Designing a nanobody against a bacterial ASCH domain-containing protein

The target is an ASCH domain-containing protein from bacteria: MSFSITTEQIKSGTKDVTRRSGWIFLKPGDLIRPVLKAMGLRPGEKIQALRAPIRIVAVRREPLRAMLDDLDYGYDEVRREGYEGHAQYGHPDAWVRMFCASHKGATPDSLITRIEFEYTDIED

The starting nanobody, numbered sequentially along the chain, is: QVQLVESGGGLVQAEGSLRLSCLVSGDLFSVSTVGWYRQAPGKQREFVARIFSFGGTKYADSVRGRFTISKDNSKKTLYLQMGSLQPEDTAVYYCRLDSYRRYWGQGTQVTVSS

Here is the predicted structure of the unmutated complex.
């Protein structure tokens, strides 16, 4: 799973939720390797693991606008996404706009996959 | 720096109408969620309505169909059109801006007489 935008938050362990348009087959207990870049690799470029695997804690589908309809939930989710204190995207409205701008066809009404995870010390 | 100044409050008879305004300083208005809250004497502050930067709205059930929230980004002004006013709508109405911080106005009194 790629974390090219929130790379430092993954390395530091300050992020424990990620929202994706797909990944609907994930189950609690699944182990996923966080990587810098999983797709669009140049010839000779290698996948860079950011740290040990993450363990999936919970997976659910919800409208993106859930973060706007309940602003207390939205601010907490912005924090869990690793954007607490971010000058530009550190609030629910801006975060949702950023998501929609980076995901073709996404709107606040779009169902997204909300993935909660925890960090592990599993070596390989 | 963000400052919010409400105006347009006053005394109005039941079934009357009133329009509140909130002027917002600074550059956050068009990219933030903005809304109205109210507080009646002896009660907790409650949500009334909000409008998102993309234009969507949410209303409290108690005001749905009677109140309309809108904004003008060029004037940095948030509005609340209140219709079919009842004595239960008597409160101090507060403007709020939600960005990376939450900003409140000082409030404007609305009093609805029977």
């Amino acid at each position: 799973m790629s974390f090219s935008i929130t790379t430092e938050q993954i390395k530091s362990g300050t992020k424990d939720v990620t929202r994706r348009s797909g990944w609907i087959f994930l189950k609690p207990g699944d182990l996923i390797r966080p990587v810098l870049k999983a797709m669009g690799l140049r010839p000779g470029e290698k996948i860079q693991a950011l740290r040990a695997p993450i363990r999936i804690v919970a997976v659910r589908r919800e409208p993106l606008r859930a973060m706007l309809d309940d602003l207390d939930y939205g601010y907490d989710e912005v924090r869990r996404e690793g954007y607490e204190g971010h000058a530009q995207y550190g609030h629910p409205d801006a975060w949702v706009r950023m998501f929609c701008a980076s995901h073709k066809g996404a709107t606040p009404d779009s169902l997204i996959t909300r993935i909660e995870f925890e960090y592990t010390d599993i070596e390989d | 720096q963000v400052q919010l100044v409400e105006s347009g409050g006053g005394l109005v008879q039941a079934e009357g109408s009133l329009r509140l305004s909130c002027l917002v300083s600074g550059d956050l208005f068009s990219v933030s969620t903005v809304g109205w809250y109210r507080q009646a004497p002896g009660k907790q502050r409650e949500f009334v309505a909000r409008i998102f930067s993309f234009g969507g709205t949410k209303y409290a059930d108690s005001v749905r169909g009677r109140f309309t929230i809108s904004k003008d980004n060029s004037k940095k002004t948030l509005y609340l059109q209140m219709g079919s006013l009842q004595p239960e709508d008597t409160a101090v109405y507060y403007c709020r801006l939600d960005s990376y911080r939450r900003y409140w106005g000082q409030g404007t009194q609305v009093t609805v007489s029977s």

All structures and binding effects described here are computed predictions, and none has been measured.

What happens when the starting nanobody receives p.Lys58Gln in its second binding loop, CDR2? Predicted affinity rises sharply. Lys58 rested against target Asp69, whereas Gln58 hydrogen-bonds to the backbone of target Leu68, suggesting that a neutral amide serves this spot better than a positive charge. Elsewhere, binder Val31 and Phe52 gain contact with target Arg97 and Asp93, respectively, while binder Asp98 leaves target Leu71 and Tyr75 for His91. This design becomes the current lead.

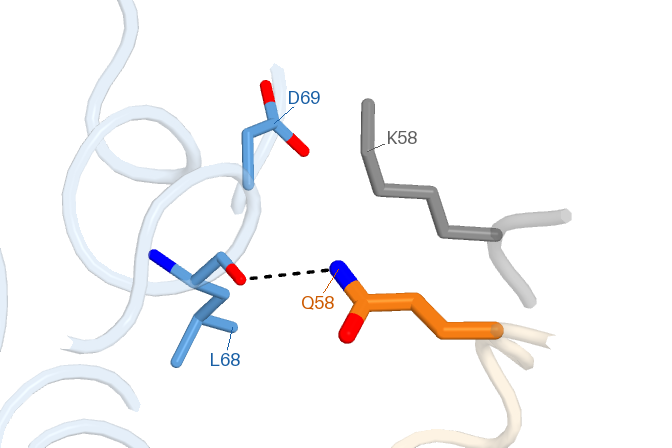
The p.Lys58Gln mutation, with the old side chain in gray, the new one in orange, and target Leu68 and Asp69 in blue. Here and below, any dashes link polar atoms that lie close in one sampled model; a bond that most other predictions lack is treated as absent in the text.

How does the current lead respond to p.Phe52Asn and p.Gly56Arg in CDR2, together with p.Ser99Gly in CDR3? The combination is predicted to boost binding greatly. Asn52 gives up most of the phenyl ring's contact with target Leu68, Leu71 and Asp93. However, Arg56 forms a salt bridge with target Asp69 where glycine made no lasting contact, despite lying against the target's positive Arg65. Gly99 makes a backbone hydrogen bond to target Tyr75, whereas serine only grazed target His91. Binder Arg50 also gains a bond to the target's Asp69 backbone. No single mutation can be credited, and all three are carried forward.

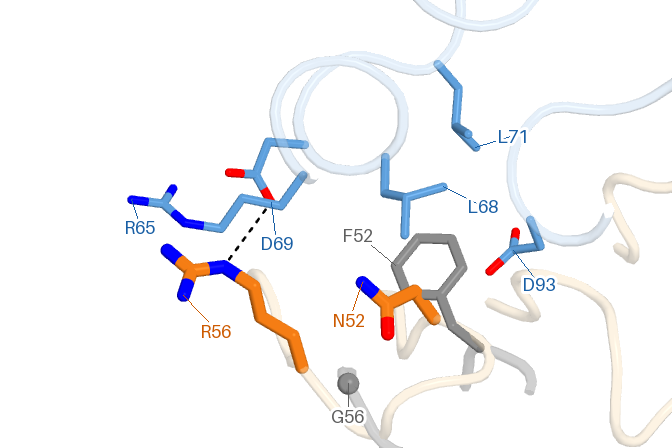
The p.Phe52Asn and p.Gly56Arg mutations beside target Arg65, Leu68, Asp69, Leu71 and Asp93.

What is the effect of combining p.Ser53Tyr and p.Gln58Asn in CDR2 with p.Gly99His? The predicted effect is strongly negative. In the current lead, Ser53 hydrogen-bonds to target Asp93 through both backbone and side chain, Gln58 now bonds to the backbone of target Asp69, and Gly99 bonds to target Tyr75. The variant cannot be placed reliably on the target, so crowding by the two rings and asparagine's shorter reach are only possible explanations. The current lead stays.

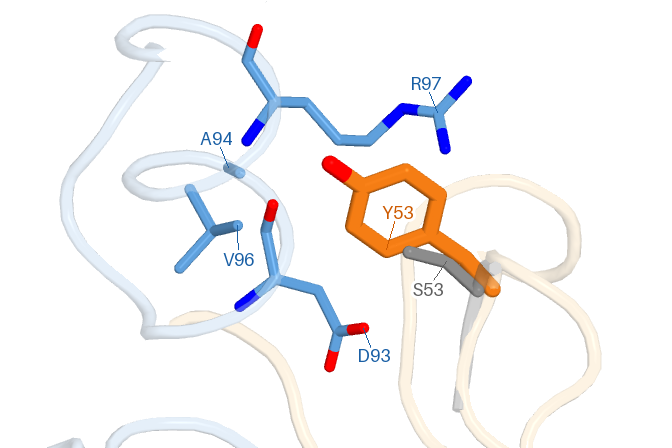
The p.Ser53Tyr mutation, laid onto the earlier design's pose, near target Asp93, Ala94, Val96 and Arg97.

Does p.Thr57Pro, alone in CDR2, change anything? It is predicted to be tolerated, leaving binding about the same. Neither threonine nor proline makes steady contact with the target, and the loop apparently accepts proline's restricted backbone. The current lead is unchanged.

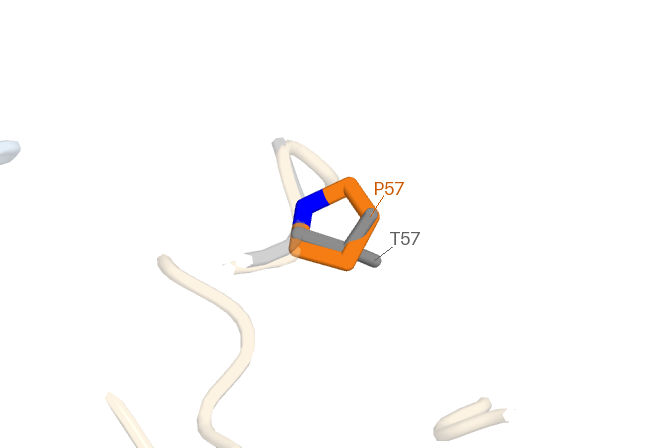
The p.Thr57Pro mutation, with no target residue close enough to be drawn.

How does a design with p.Ser32Gly in CDR1 and p.Asp98Glu and p.Tyr100His in CDR3 compare? It comes out far behind in the prediction. Ser32 only brushed the target, but Asp98 lay against target Leu71 and Tyr75, and Tyr100 touched target Ala87, Gln88 and His91 while bonding to the Ala87 backbone. Disturbing these CDR3 contacts may be costly, although no dependable pose emerges to confirm it. None of the mutations is kept.

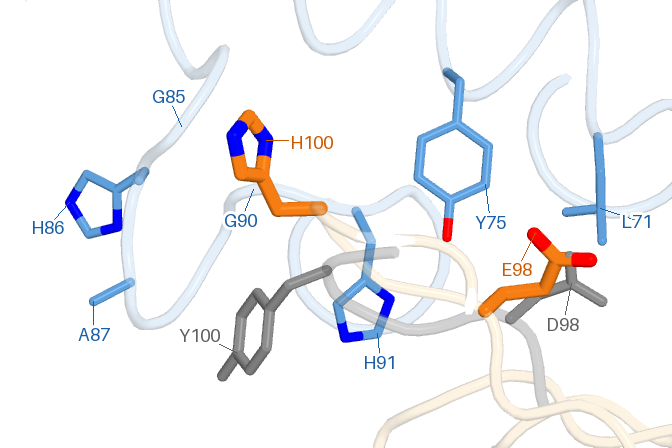
The p.Asp98Glu and p.Tyr100His mutations among target residues including Leu71, Tyr75, Ala87 and His91.

What if p.Ser32Gly comes with p.Asp98Gly and p.Gly99Asp instead? Predicted affinity falls steeply, and the binder's placement is again uncertain. Glycine at 98 removes the side chain that met target Leu71 and Tyr75, while aspartate at 99 adds bulk and charge where the backbone bonded to Tyr75. Either could unsettle the loop, as added flexibility could unsettle CDR1. The current lead is retained.

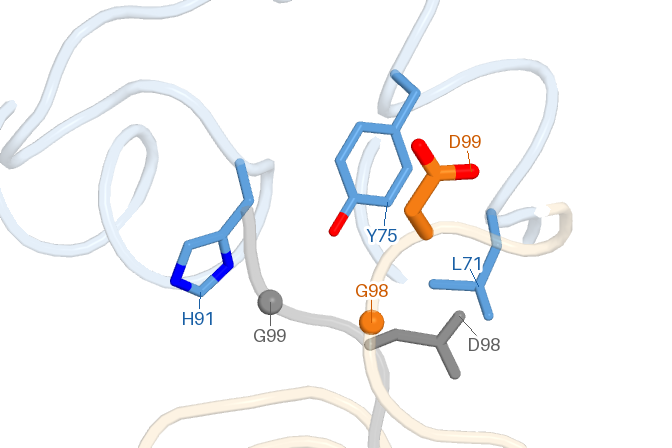
The p.Asp98Gly and p.Gly99Asp mutations near target Leu71, Tyr75 and His91.

Where do p.Arg56Asn, p.Asp98Asn and p.Tyr100Phe take the design? Together they are predicted to be very damaging. Asn56 loses the salt bridge to target Asp69, and Asn98 holds on to target Tyr75 but loses Leu71. Phe100, lacking tyrosine's hydroxyl, no longer bonds to the target's Ala87 backbone and merely grazes Tyr75. With contacts thinning at all three sites, the blame cannot be divided, and the design is set aside.

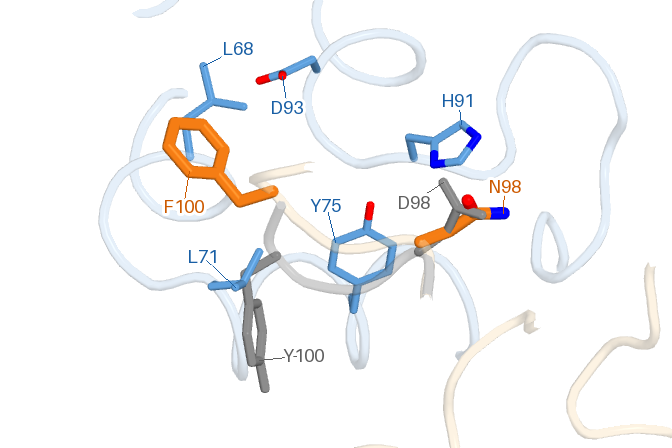
The p.Tyr100Phe and p.Asp98Asn mutations, with the old binder laid onto the new pose, near target Leu71, Tyr75 and His91.

What does p.Leu28Ile do in CDR1? Predicted affinity stays about level. The mutation swaps one hydrophobic side chain for another of the same size, and neither engages the target steadily. The current lead remains in place.

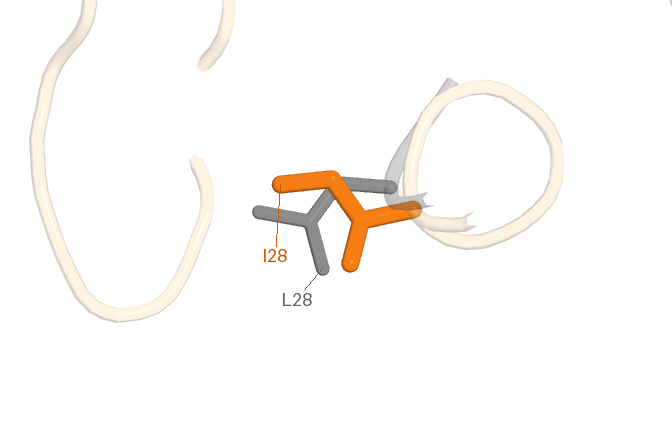
The p.Leu28Ile mutation, with no target residue near enough to appear.

And what of p.Gly99Leu by itself? It is predicted to diminish binding severely. Glycine made a backbone hydrogen bond to target Tyr75, and with leucine no reliable bound arrangement is found. This isolated change suggests that the position has little room or needs glycine's backbone freedom. The same may apply to the earlier histidine and aspartate here. Gly99 is kept.

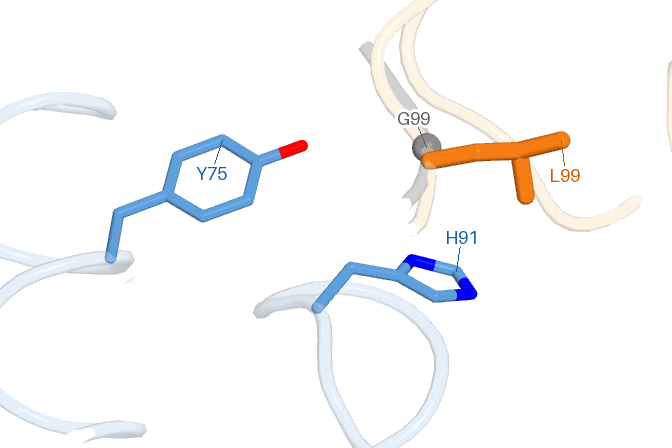
The p.Gly99Leu mutation beside target Tyr75 and His91.

How do p.Leu28Ile and p.Thr57Pro fare when joined by p.Asp98Trp? This design comes out ahead in the prediction. Ile28 only skims target His91, and Pro57 still has no steady partner. Trp98 lies against target Leu71 and Tyr75 as aspartate did, though without the backbone bond to Tyr75. An indole ring plausibly suits these aliphatic and aromatic neighbors better than a carboxylate does. Since the other two mutations were each neutral alone, tryptophan is the likeliest contributor, though it is not tested separately. All three enter the current lead.

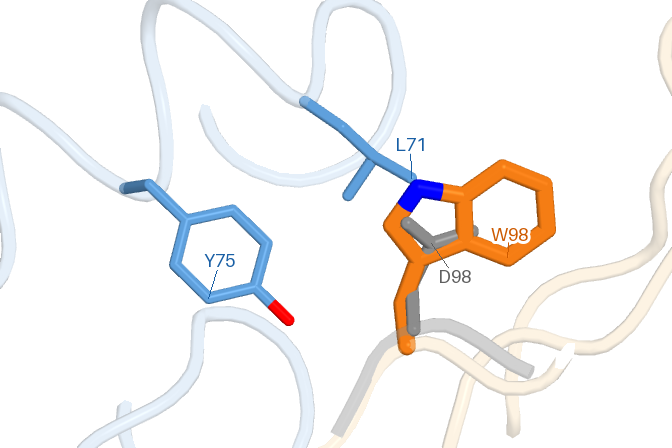
The p.Asp98Trp mutation beside target Leu71 and Tyr75.

What follows from placing p.Arg50Asp, p.Ser53Trp and p.Gln58His together in CDR2? A large fall in affinity is predicted. Arg50 and Gln58 both bonded to the backbone of target Asp69, and Ser53 bonded to target Asp93 and Arg97. The variant has no trustworthy pose, but aspartate might be repelled by this acidic surface, and tryptophan might not fit serine's space. The mutations are dropped.

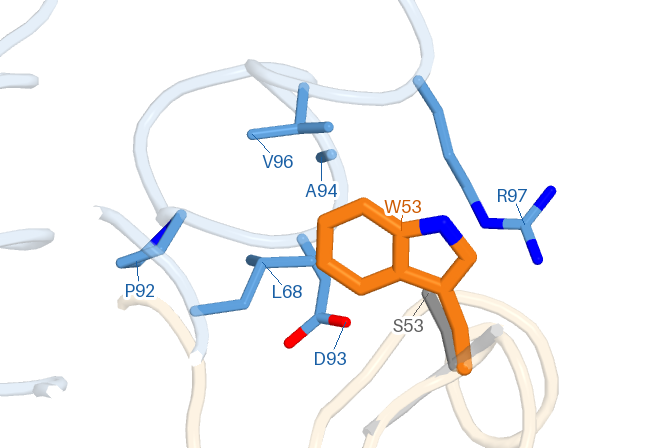
The p.Ser53Trp mutation, laid onto the earlier design's pose, among target residues including Leu68, Asp93 and Arg97.

How does the current lead take the reversions p.Asn52Phe and p.Gly99Ser, plus p.Arg101Glu in CDR3? The predicted effect is heavily negative. Phe52 regains firmer contact with target Leu68, Ser99 keeps the bond to target Tyr75 and adds contact with His91, and Glu101 brushes Tyr75 where arginine had no steady partner. These local contacts do not explain the result. The cost may lie elsewhere: binder Thr33 loses target Leu71 and a backbone bond to Asp93, while binder Ser53 sits less snugly against Asp93. The current lead stands.

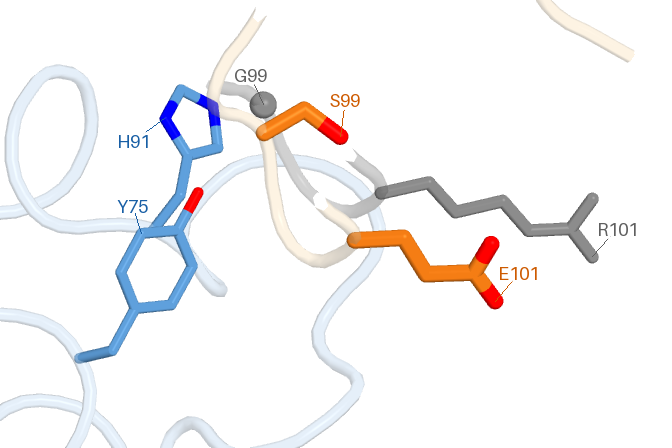
The p.Gly99Ser and p.Arg101Glu mutations near target Tyr75 and His91.

What comes of one mutation in each loop, p.Val31Ile, p.Arg56Ser and p.Arg102Pro? The set is predicted to be tolerated, with no clear gain or loss. Ile31 rests on target Arg97 as valine did. Ser56 forfeits salt bridges to target Asp69 and Asp109, and Pro102 loses contact with target Tyr75. Those contacts may be worth little overall, perhaps partly because removing Arg56 also relieves repulsion from target Arg65. The design does not replace the current lead.

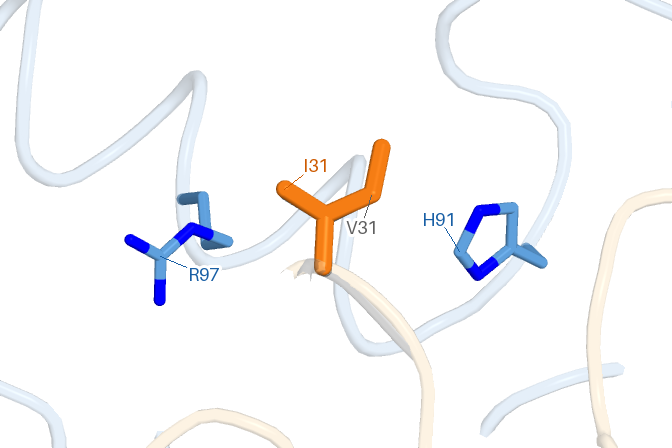
The p.Val31Ile mutation beside target His91 and Arg97.

Which way does binding move with p.Thr33His in CDR1, p.Arg50Glu and p.Trp98Val? These mutations are predicted to diminish it greatly. All three original residues touched target Leu71, and Thr33 also hydrogen-bonded to target Asp93. Changing them together may break up the cover over Leu71 while bringing negative charge near target Asp69, though the new pose is too uncertain to show this. Nothing is carried forward.

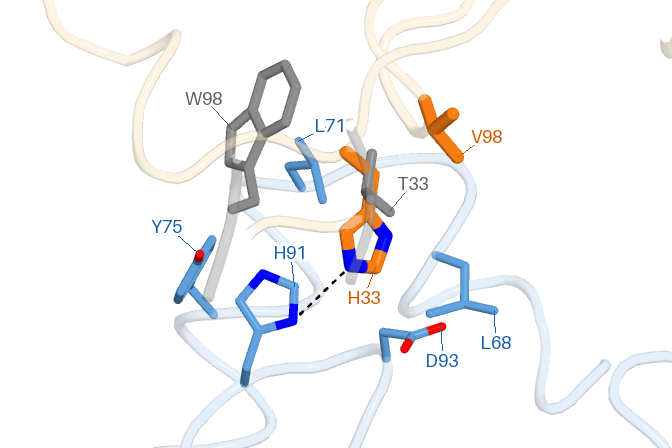
The p.Thr33His and p.Trp98Val mutations among target Leu68, Leu71, Tyr75, His91 and Asp93.

What is the outcome of p.Arg50Leu, p.Asn52Gln and p.Arg102Glu? The design falls far behind the current lead in the prediction and is not kept. In a shifted pose, Gln52 hydrogen-bonds to target Arg65, Asp69 and the Leu68 backbone, where asparagine made only light contact. Yet Leu50 loses the bond to the target's Asp69 backbone and scarcely reaches Leu71, and Glu102 leaves target Tyr75. New hydrogen bonds at one site apparently cannot offset the disruption at others.

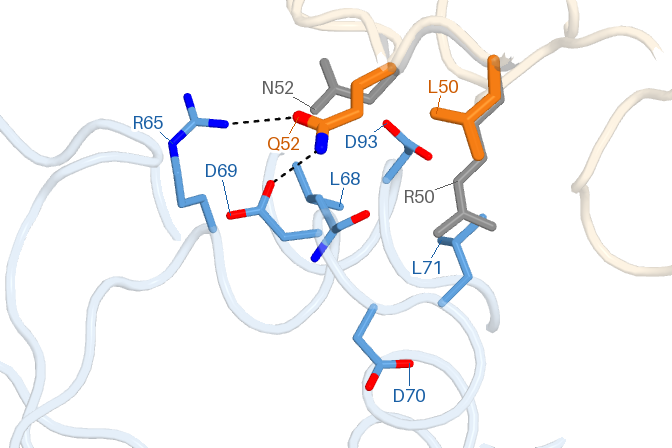
The p.Asn52Gln and p.Arg50Leu mutations among target residues including Arg65, Leu68, Asp69 and Leu71.

How do p.Arg50Tyr, p.Ser53Leu and p.Tyr100Phe act together? They are predicted to be highly damaging. The binder shifts, with Tyr50 still touching target Leu71 but bonding to the backbone of Leu68 instead of Asp69. Leu53 trades serine's hydrogen bonds to target Asp93 and Arg97 for contact with His91, and Phe100 loses tyrosine's contact with target Gly85. Binder Thr33 also abandons target Asp93 for Tyr75, so the loss of the polar network around Asp93 is a plausible cause. The current lead holds.

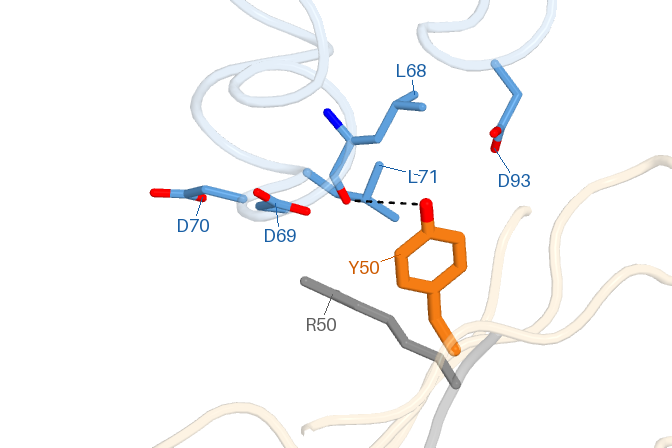
The p.Arg50Tyr mutation near target Leu68, Asp69, Asp70, Leu71 and Asp93.

The best design overall carries p.Leu28Ile, p.Phe52Asn, p.Gly56Arg, p.Thr57Pro, p.Lys58Gln, p.Asp98Trp and p.Ser99Gly. It comes out far ahead of the starting nanobody in the prediction, with a confidently modelled interface. Its sequence is: QVQLVESGGGLVQAEGSLRLSCLVSGDIFSVSTVGWYRQAPGKQREFVARINSFGRPQYADSVRGRFTISKDNSKKTLYLQMGSLQPEDTAVYYCRLWGYRRYWGQGTQVTVSS

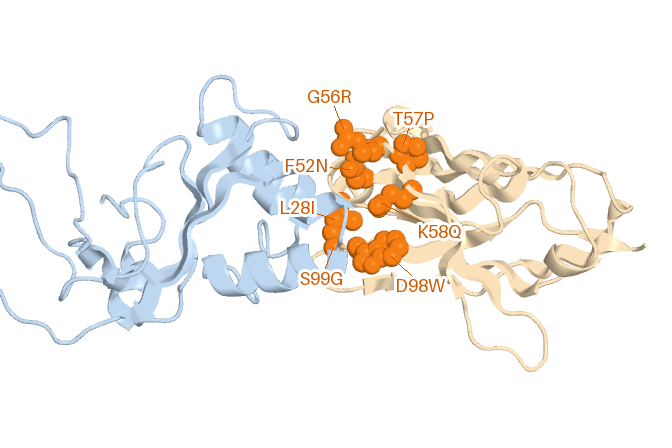
The whole final complex, with the target in pale blue, the binder in pale orange and the side chains that differ from the start as orange spheres.

What, then, does this target want from a binder? Around target Asp93 and Arg97, the predictions favor small hydroxyl-bearing residues: binder Thr33 and Ser53 supply hydrogen bonds from both backbone and side chain. Hydrophobic groups flank them, with binder Val31 against target Arg97 and binder Phe54 against target Leu68, Val96, Arg97 and Pro108, although Phe54 is never varied. At the backbone of target Asp69, the favored partners are long hydrogen-bond donors, binder Arg50 and Gln58. The salt bridges of binder Arg56 appear dispensable.

Over target Leu71 and Tyr75, the predictions favor a large aromatic residue at binder position 98, followed by glycine at 99 and a tyrosine at 100 that reaches the target loop around Gly85. They argue most directly against a bulky residue at 99. With less certainty, because the mutations come in groups, they also disfavor enlarging binder Thr33 or Ser53, replacing Arg50 with an acidic or hydrophobic residue, and removing the hydroxyl of Tyr100.